# Designing an antibody against a DUF4258 domain protein

The target was a DUF4258 domain-containing protein from the Parcubacteria group, and the sequence used may be a single domain of it.

Target sequence: MQKKNPLFPQKPALKWTMHVKGKMRFYGLSESRVKRVIAHPERAEAGIAPKTTAVMQPITKKGKITQEIWVMYQDKKTQRTIITAWRYPGKSPVRETIPIPGNIRDELQREGYLT

The binding site lay mainly across strands and their neighbouring loops, where acidic and basic side chains mingled with small hydrophobic patches. The binder was an antibody Fv, the paired variable domains of a heavy and a light chain.

Starting design: VH: QVQLQQSGADLVRPGASVKLSCTASGFTLSDFTMHWVKQRPEQGLEWIGRIYSSTGDTKYAPKFQDKATLTADTSSNTAYLQLSSLTSEDTAVYYCGRGYSINSWGQGTTLTVSS VL: DIVMTQSQKLMSTSVGDRVSITCKASQIVKRYVAWYQQKPGQSPKPLIYLAYNRHTGVPDRFTGSGSGTDFTLTINNVQSDDLADYFCLQYYSDPYTFGAGTKLELK

Folding the sequences together gives this model.
Amino acid sequence: MQKKNPLFPQKPALKWTMHVKGKMRFYGLSESRVKRVIAHPERAEAGIAPKTTAVMQPITKKGKITQEIWVMYQDKKTQRTIITAWRYPGKSPVRETIPIPGNIRDELQREGYLT
Amino acid sequence: QVQLQQSGADLVRPGASVKLSCTASGFTLSDFTMHWVKQRPEQGLEWIGRIYSSTGDTKYAPKFQDKATLTADTSSNTAYLQLSSLTSEDTAVYYCGRGYSINSWGQGTTLTVSS
Amino acid sequence: DIVMTQSQKLMSTSVGDRVSITCKASQIVKRYVAWYQQKPGQSPKPLIYLAYNRHTGVPDRFTGSGSGTDFTLTINNVQSDDLADYFCLQYYSDPYTFGAGTKLELK
């Protein structure tokens, strides 16, 4: 018997860019953690490139947000491209430009993700 | 796997206070904004407020400022809504929600205030 | 407070149709609009956040659009399971405010 829940998860095919693989190594982020942030974000904002989304989960210690894990991705029909990820030290302002490090922005520009 | 389990239906008398609970499983409550929402047939959905339990930050809708108190217990992974000085206008279904955009909801608690 | 107006309270449609449910904000809310589906006796189910991002598991026949003040939830190829109330939410400014809802009936 098929369950009658139209909101059952449908998972797009994931494409991991070389850029995000590099950042995951640099920041110590597993595929599992990145997927968790995408599936269960605390907050979502517009990404810095057309048709991109950035999502985050904070990390809290001693009653304070000490960092945020950010993931930027782009959806097309059946594919989700995970473009980059980073750790932001502290708490970012809501409803503002995402706290993407300048070096990551520059790398994405050179790799053609911002046009 | 991610679930918000709310306390069962309650019947209370006018003038009393009540404390409704929302227990999180599959995630750490202190990592997310938690919301409370009231629903009545004629009044629709009304946002009561939010709490970020790791910092204790709260925000209330003005109409609930003197009616509702939001708290959380990080050791039991539970958020609470306390309603004071109950009247028939407080008869409603109350939902808890998770995330800045309220992207996950509990099953709701029916509160009946009856003389 | 920002008022979210859903001008259509009730919409009647048939399986296979395309339906557009509108929501208008009394002030600019940029993209900070979410959409929910609610069936009788159930809690709201998230469909859309950030005006047009589908929540995980939401079929692609549900699309959100709009920015600023005018927002639309479009349901393509309506199914019998889509019989429900649909609400918008602005989360740009406190207090968060919901639209009054649009009930979708199937003939």

Antibody residues carry the prefix H: or L:, target residues have none, and numbering is sequential along each chain. All the structures and binding outcomes here came from computation, and none was measured.

In the starting design, H:Thr33 and the backbone of H:Tyr100 hydrogen-bonded to the target's Glu42. H:Tyr100 also lay against Arg43, Val94 and Arg95, while H:Val2 and H:Phe32 rested on His40. The light chain met Ala44, Glu45, Thr53 and Arg95. Each new design was built on the best design so far, and its substitutions were carried forward only where noted.

1. Changing H:Thr33 to Val and H:Tyr100 to His gave a large predicted loss of affinity against the starting design. No reliable binding pose emerged. Valine lacks the hydroxyl that threonine had offered Glu42, and histidine may have fitted less well against Arg43, Val94 and Arg95, but the two effects could not be separated.

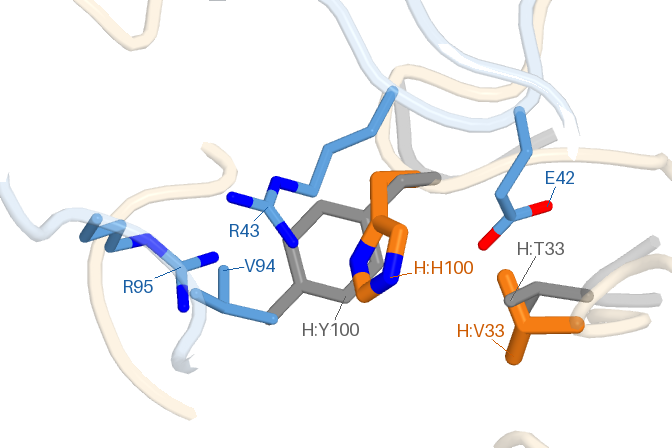
H:Tyr100 to His and H:Thr33 to Val, with old side chains gray, new ones orange, and target residues Glu42, Arg43, Val94 and Arg95 blue. Dashes in these pictures mark polar contacts in a single prediction; the text goes by what most predictions agree on, which may be fewer bonds.

2. With H:Thr55 to Asp and H:Gly99 to Ser, predicted affinity rose. H:Thr55 had only grazed Gly63, whereas the aspartate lay against Lys91 and formed a salt bridge with it. The serine turned a faint contact with Glu42 into closer packing, and elsewhere H:Arg50 no longer sat near the similarly charged Arg95. Charge pairing and a snugger fit may both have helped. Both substitutions were carried forward.

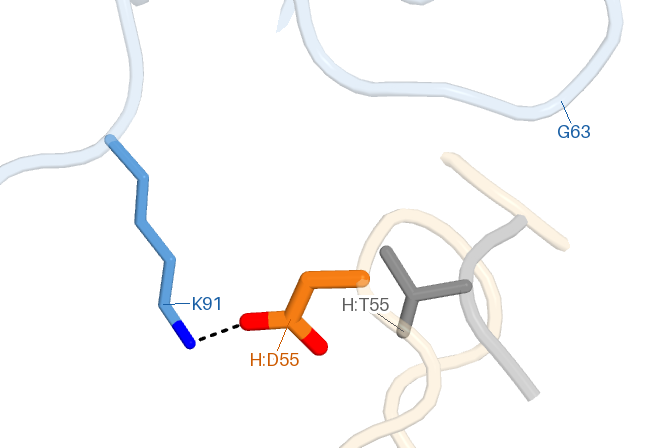
H:Thr55 to Asp, with target residues Gly63 and Lys91.

3. Predicted affinity fell sharply with H:Asp57 to Glu and H:Tyr100 to Phe. The antibody could not be placed on the target with confidence. H:Asp57 had made no lasting contact, while H:Tyr100 had nestled against Glu42, Arg43 and Val94. That made the missing tyrosine hydroxyl the likelier cause, although neither substitution was tested alone.

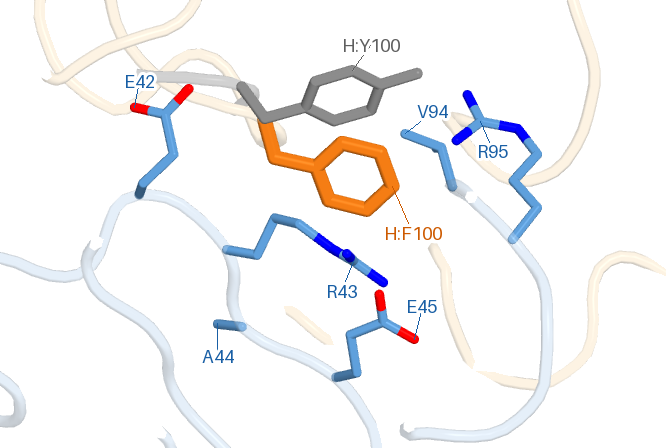
H:Tyr100 to Phe, with target residues Glu42, Arg43, Ala44, Glu45, Val94 and Arg95.

4. Pairing H:Ser54 to Tyr with H:Ser99 to Gly was expected to reduce affinity. H:Ser54 had touched Lys64 and Ile65, and the larger tyrosine spread across Gly63, Ile65 and Lys91. H:Asp55 stopped packing against Lys91, perhaps crowded by the ring. Meanwhile, the return to glycine gave up close contact with Glu42, so either change could have been responsible.

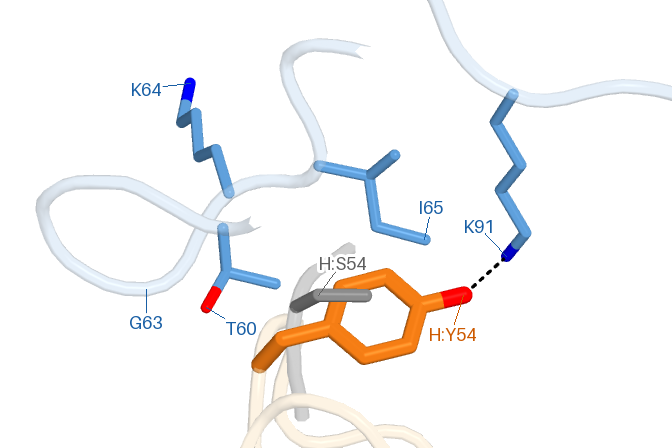
H:Ser54 to Tyr, with target residues Thr60, Gly63, Lys64, Ile65 and Lys91.

5. A design carrying H:Ser30 to Arg and L:Tyr32 to Asp showed a predicted loss. Arginine still reached Thr60 but lacked serine's hydrogen bond to it. L:Tyr32 had hydrogen-bonded to Glu45 and leaned on Arg95, and the short aspartate kept neither contact. An acid would also seem a poor neighbour for Glu45, though its share of the loss was unknown.

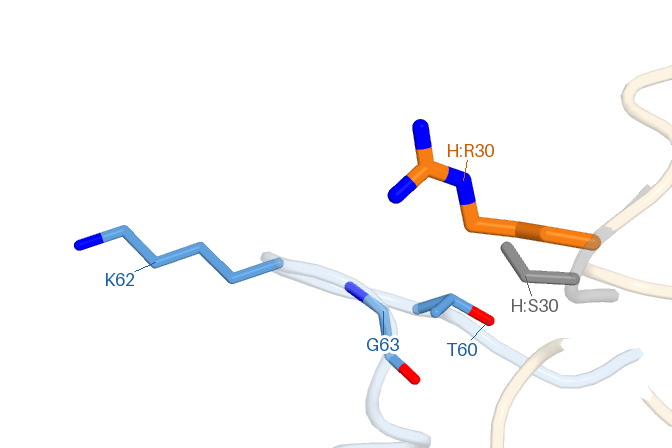
H:Ser30 to Arg, with target residues Thr60, Lys62 and Gly63.

6. On its own, H:Tyr100 to Glu was expected to reduce affinity greatly. The model gave no dependable pose, so the new contacts were unknown. An aromatic ring that had covered Glu42, Arg43 and Val94 gave way to a flexible acid, and this version of the interface apparently could not absorb the lost packing, the added charge or both.

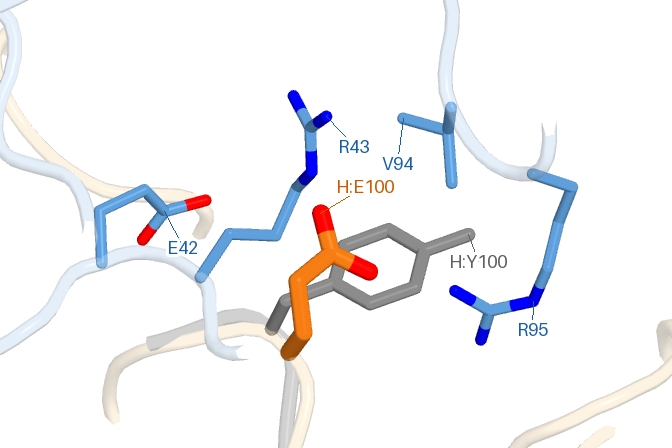
H:Tyr100 to Glu laid onto the earlier design's pose, with target residues Glu42, Arg43, Val94 and Arg95.

7. After the substitution of H:Thr33 to Leu, predicted affinity fell. The backbone hydrogen bond to Glu42 survived, but the side-chain bond vanished with the hydroxyl. A new hydrogen bond from H:Tyr52 to Glu42 evidently did not compensate. A small polar side chain probably suited this carboxylate better than a bulkier hydrocarbon did.

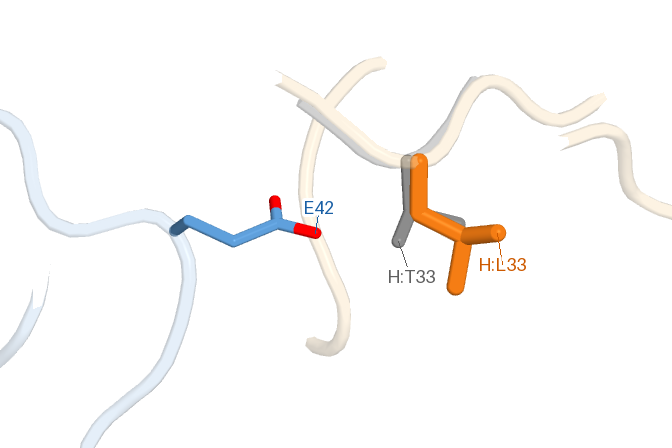
H:Thr33 to Leu, with target residue Glu42.

8. Together, L:Tyr32 to Ile and L:Tyr49 to Trp brought a large predicted loss. The binding pose became uncertain. Isoleucine could not supply tyrosine's hydrogen bond to Glu45, and tryptophan may have been too bulky for the framework position that rested on Ala44. Either or both might have unsettled the light chain's side of the interface.

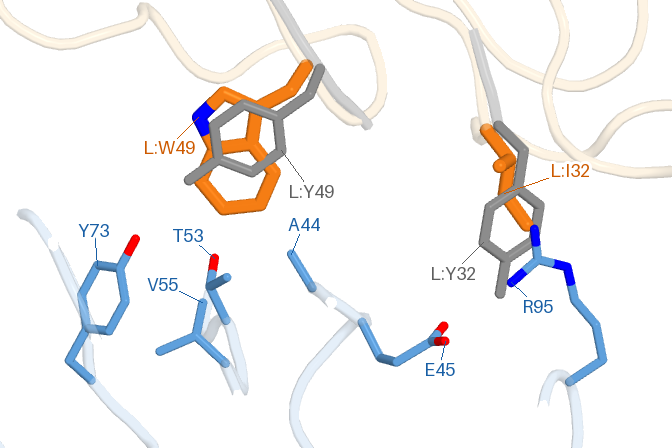
L:Tyr49 to Trp and L:Tyr32 to Ile laid onto the earlier design's pose, with target residues Ala44, Glu45, Thr53, Val55, Tyr73 and Arg95.

9. The single substitution H:Tyr52 to Lys was expected to enhance affinity. Tyrosine had simply lain against Glu42 and Lys91, whereas lysine formed a salt bridge with Glu42. Giving that acid a positive partner was the likely benefit. Nearby, H:Tyr100 left Arg43 and regained a hydrogen bond to Arg95, although H:Arg50 again came close to the positive charge of Arg95. This became the best design so far.

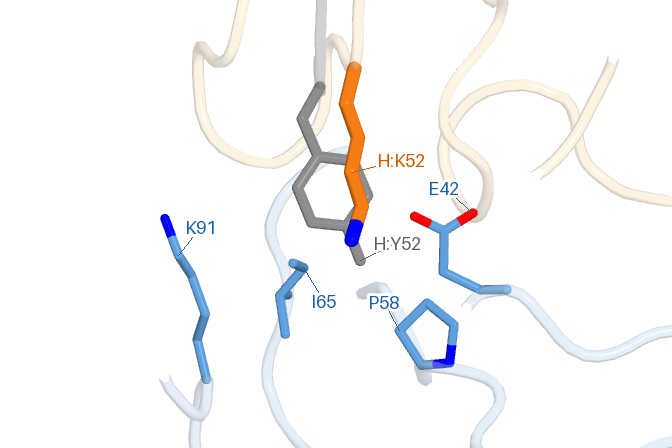
H:Tyr52 to Lys, with target residues Glu42, Pro58, Ile65 and Lys91.

10. Combining L:Asn53 to Val with L:Tyr92 to Lys produced a predicted gain. Valine stayed against Thr53 without asparagine's hydrogen bond, and lysine kept the backbone hydrogen bond to Arg95 without tyrosine's packing. Hydrogen bonds from H:Asn103 to Pro41 and from L:Tyr49 to Tyr73 also disappeared, so the contacts did not explain the gain. Both substitutions were kept.

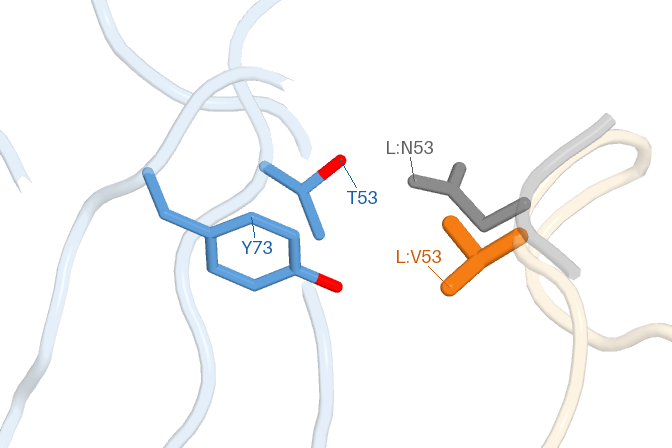
L:Asn53 to Val, with target residues Thr53 and Tyr73.

11. Changing H:Ser30 to Thr left predicted affinity about the same. By this stage the serine only brushed Thr60 and Gly63, while threonine hydrogen-bonded to the former and pressed against the latter. The added contacts brought no clear advantage, and the serine stayed.

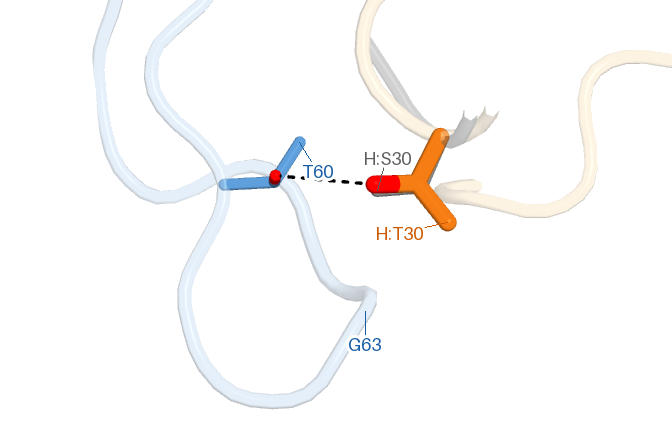
H:Ser30 to Thr, with target residues Thr60 and Gly63.

12. Predicted affinity hardly moved with H:Asp31 to Glu. The longer acid exchanged a hydrogen bond to Thr60 for packing against Pro58 and Thr60. The charge was preserved, and the two kinds of contact may have been worth about as much as each other.

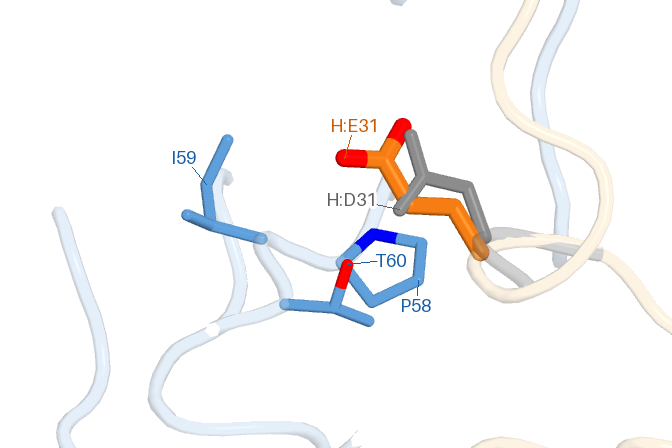
H:Asp31 to Glu, with target residues Pro58, Ile59 and Thr60.

13. The substitution H:Thr58 to Ile was expected to make little difference to affinity. Neither side chain made sustained contact with the target, which probably explained why a polar residue could give way to a hydrophobic one here.

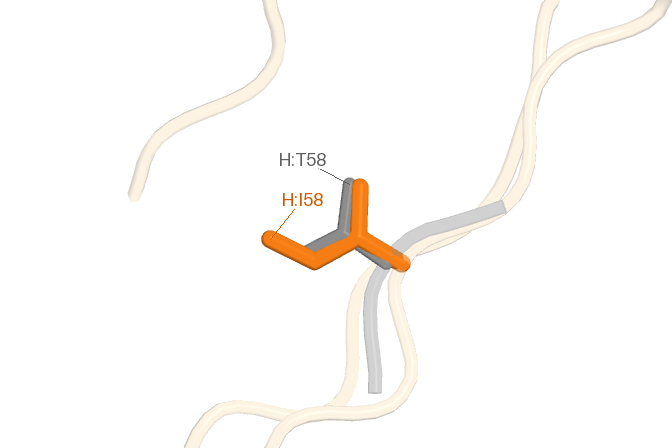
H:Thr58 to Ile, with no target residue close enough to be drawn.

14. With H:Asp31 to Glu and H:Tyr100 to Glu, predicted affinity held roughly steady. H:Glu31 touched Thr60 without the old hydrogen bond. H:Glu100 kept the backbone-to-backbone bond with Glu42, but lost tyrosine's side-chain contacts and sat near the similarly charged Glu45. The unfavorable approach of H:Arg50 to Arg95 disappeared, perhaps offsetting this. The contrast with design 6 suggested that the substitutions adopted since then had made the interface less dependent on the ring, though a role for H:Glu31 could not be excluded.

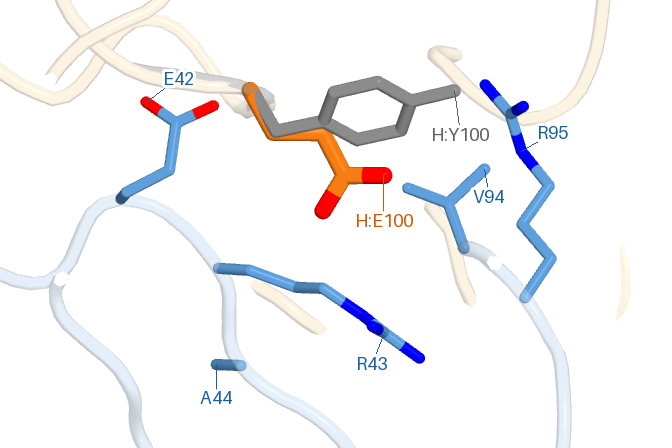
H:Tyr100 to Glu, with target residues Glu42, Arg43, Ala44, Val94 and Arg95.

15. A design with H:Arg98 to Phe and L:Tyr91 to Phe showed no clear predicted gain or loss. The heavy-chain position remained marginal, skimming Pro41 in place of His40. L:Phe91 preserved the hydrogen bond to Arg95, which came from the backbone and needed no hydroxyl. New contacts from L:Arg31 to Ala46 and Thr52 brought no evident net benefit.

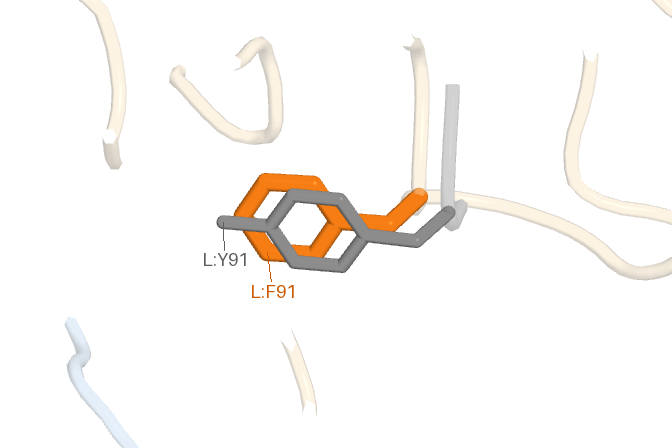
L:Tyr91 to Phe, with no target residue near enough to be drawn.

16. Making H:Ser30 to Thr and H:Asp31 to Glu together left predicted affinity essentially unchanged. Threonine again engaged Thr60 and Gly63, while glutamate lost aspartate's hydrogen bond and made only glancing contacts. In effect, the bond to Thr60 passed from one antibody residue to its neighbour.

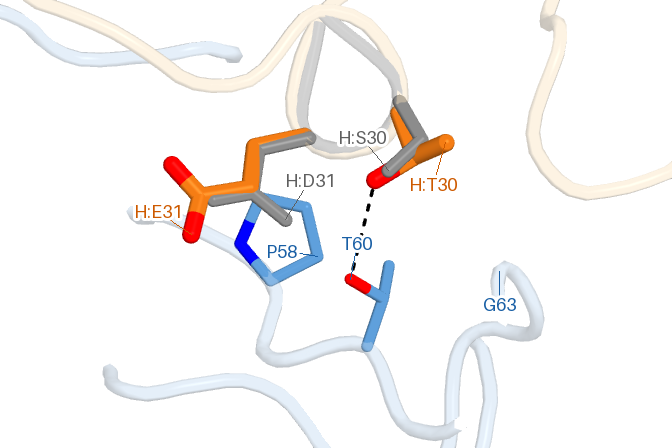
H:Ser30 to Thr and H:Asp31 to Glu, with target residues Pro58, Thr60 and Gly63.

17. The combination of H:Ser30 to Thr and L:Arg31 to Gln was about neutral for predicted affinity. Threonine once more formed its hydrogen bond to Thr60. Glutamine, like the arginine before it, scarcely reached Ala46, suggesting that the positive charge there contributed little.

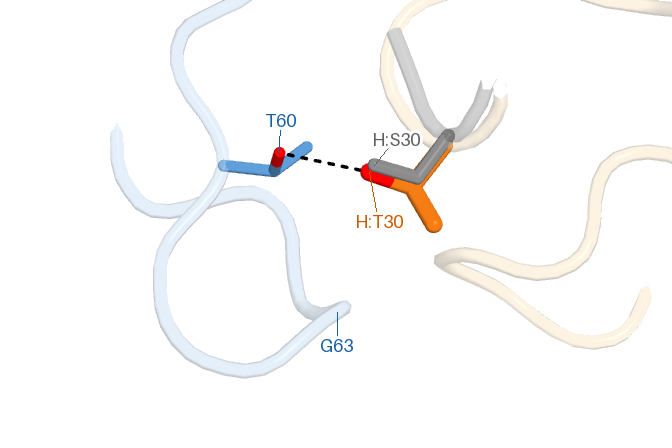
H:Ser30 to Thr, with target residues Thr60 and Gly63.

18. With H:Ser99 to His, predicted affinity fell steeply. Histidine still touched Glu42, but the antibody shifted on the target. H:Val2 parted from His40, H:Phe32 left Gln57, and H:Asp31 lost its hydrogen bond to Thr60. The ring was probably too large for the space that serine had occupied.

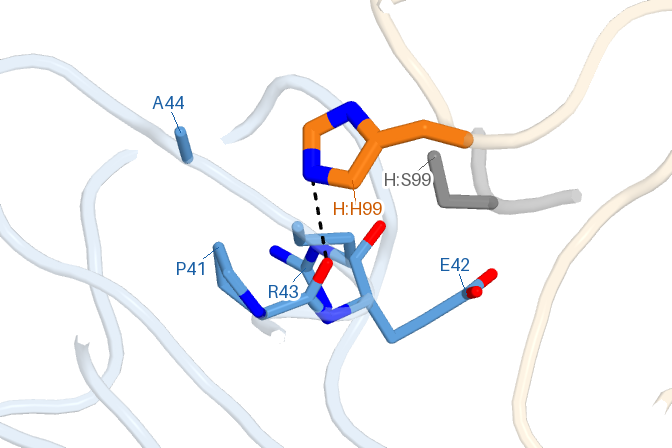
H:Ser99 to His, with target residues Pro41, Glu42, Arg43 and Ala44.

The best design overall was design 10, which carried H:Tyr52 to Lys, H:Thr55 to Asp, H:Gly99 to Ser, L:Asn53 to Val and L:Tyr92 to Lys. It showed a large predicted gain over the start, and its interface was modelled with confidence.

Final design: VH: QVQLQQSGADLVRPGASVKLSCTASGFTLSDFTMHWVKQRPEQGLEWIGRIKSSDGDTKYAPKFQDKATLTADTSSNTAYLQLSSLTSEDTAVYYCGRSYSINSWGQGTTLTVSS VL: DIVMTQSQKLMSTSVGDRVSITCKASQIVKRYVAWYQQKPGQSPKPLIYLAYVRHTGVPDRFTGSGSGTDFTLTINNVQSDDLADYFCLQYKSDPYTFGAGTKLELK

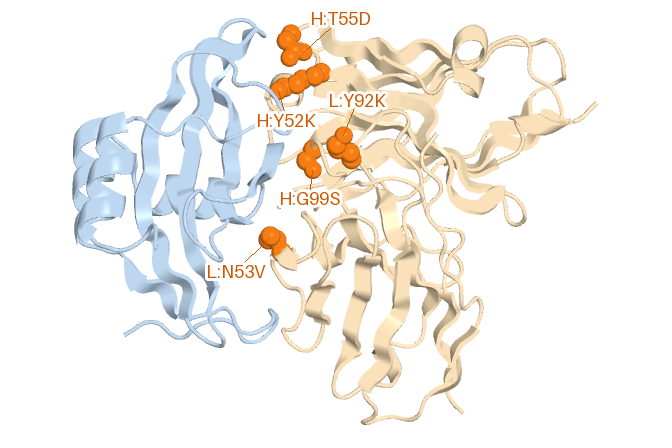
The whole final complex, with the target pale blue, the antibody pale orange and the side chains that differ from the start as orange spheres.

Against this target, the predictions favored surrounding Glu42 with complementary partners: a positive charge at H:Lys52, a hydroxyl at H:Thr33, a small side chain at H:Ser99 and the backbone of H:Tyr100. They also favored a design with the acid H:Asp55 facing Lys91, although its benefit was never separated from that of H:Ser99. On the light chain, the preferred designs kept L:Tyr32 spanning Glu45 and Arg95, L:Tyr49 against Ala44, and backbone hydrogen bonds to Arg95. L:Val53 and L:Lys92 were favored as a pair, for unclear reasons, while extra contacts around Thr60 made little predicted difference.

The predictions argued against bulk in place of H:Ser99 and a hydrophobic replacement for H:Thr33. Less firmly, because the evidence came from paired substitutions, they discouraged enlarging H:Ser54 or L:Tyr49 and removing L:Tyr32. They also made H:Tyr100 the safest choice at its position, since a replacement was tolerated only after the rest of the modelled interface had improved.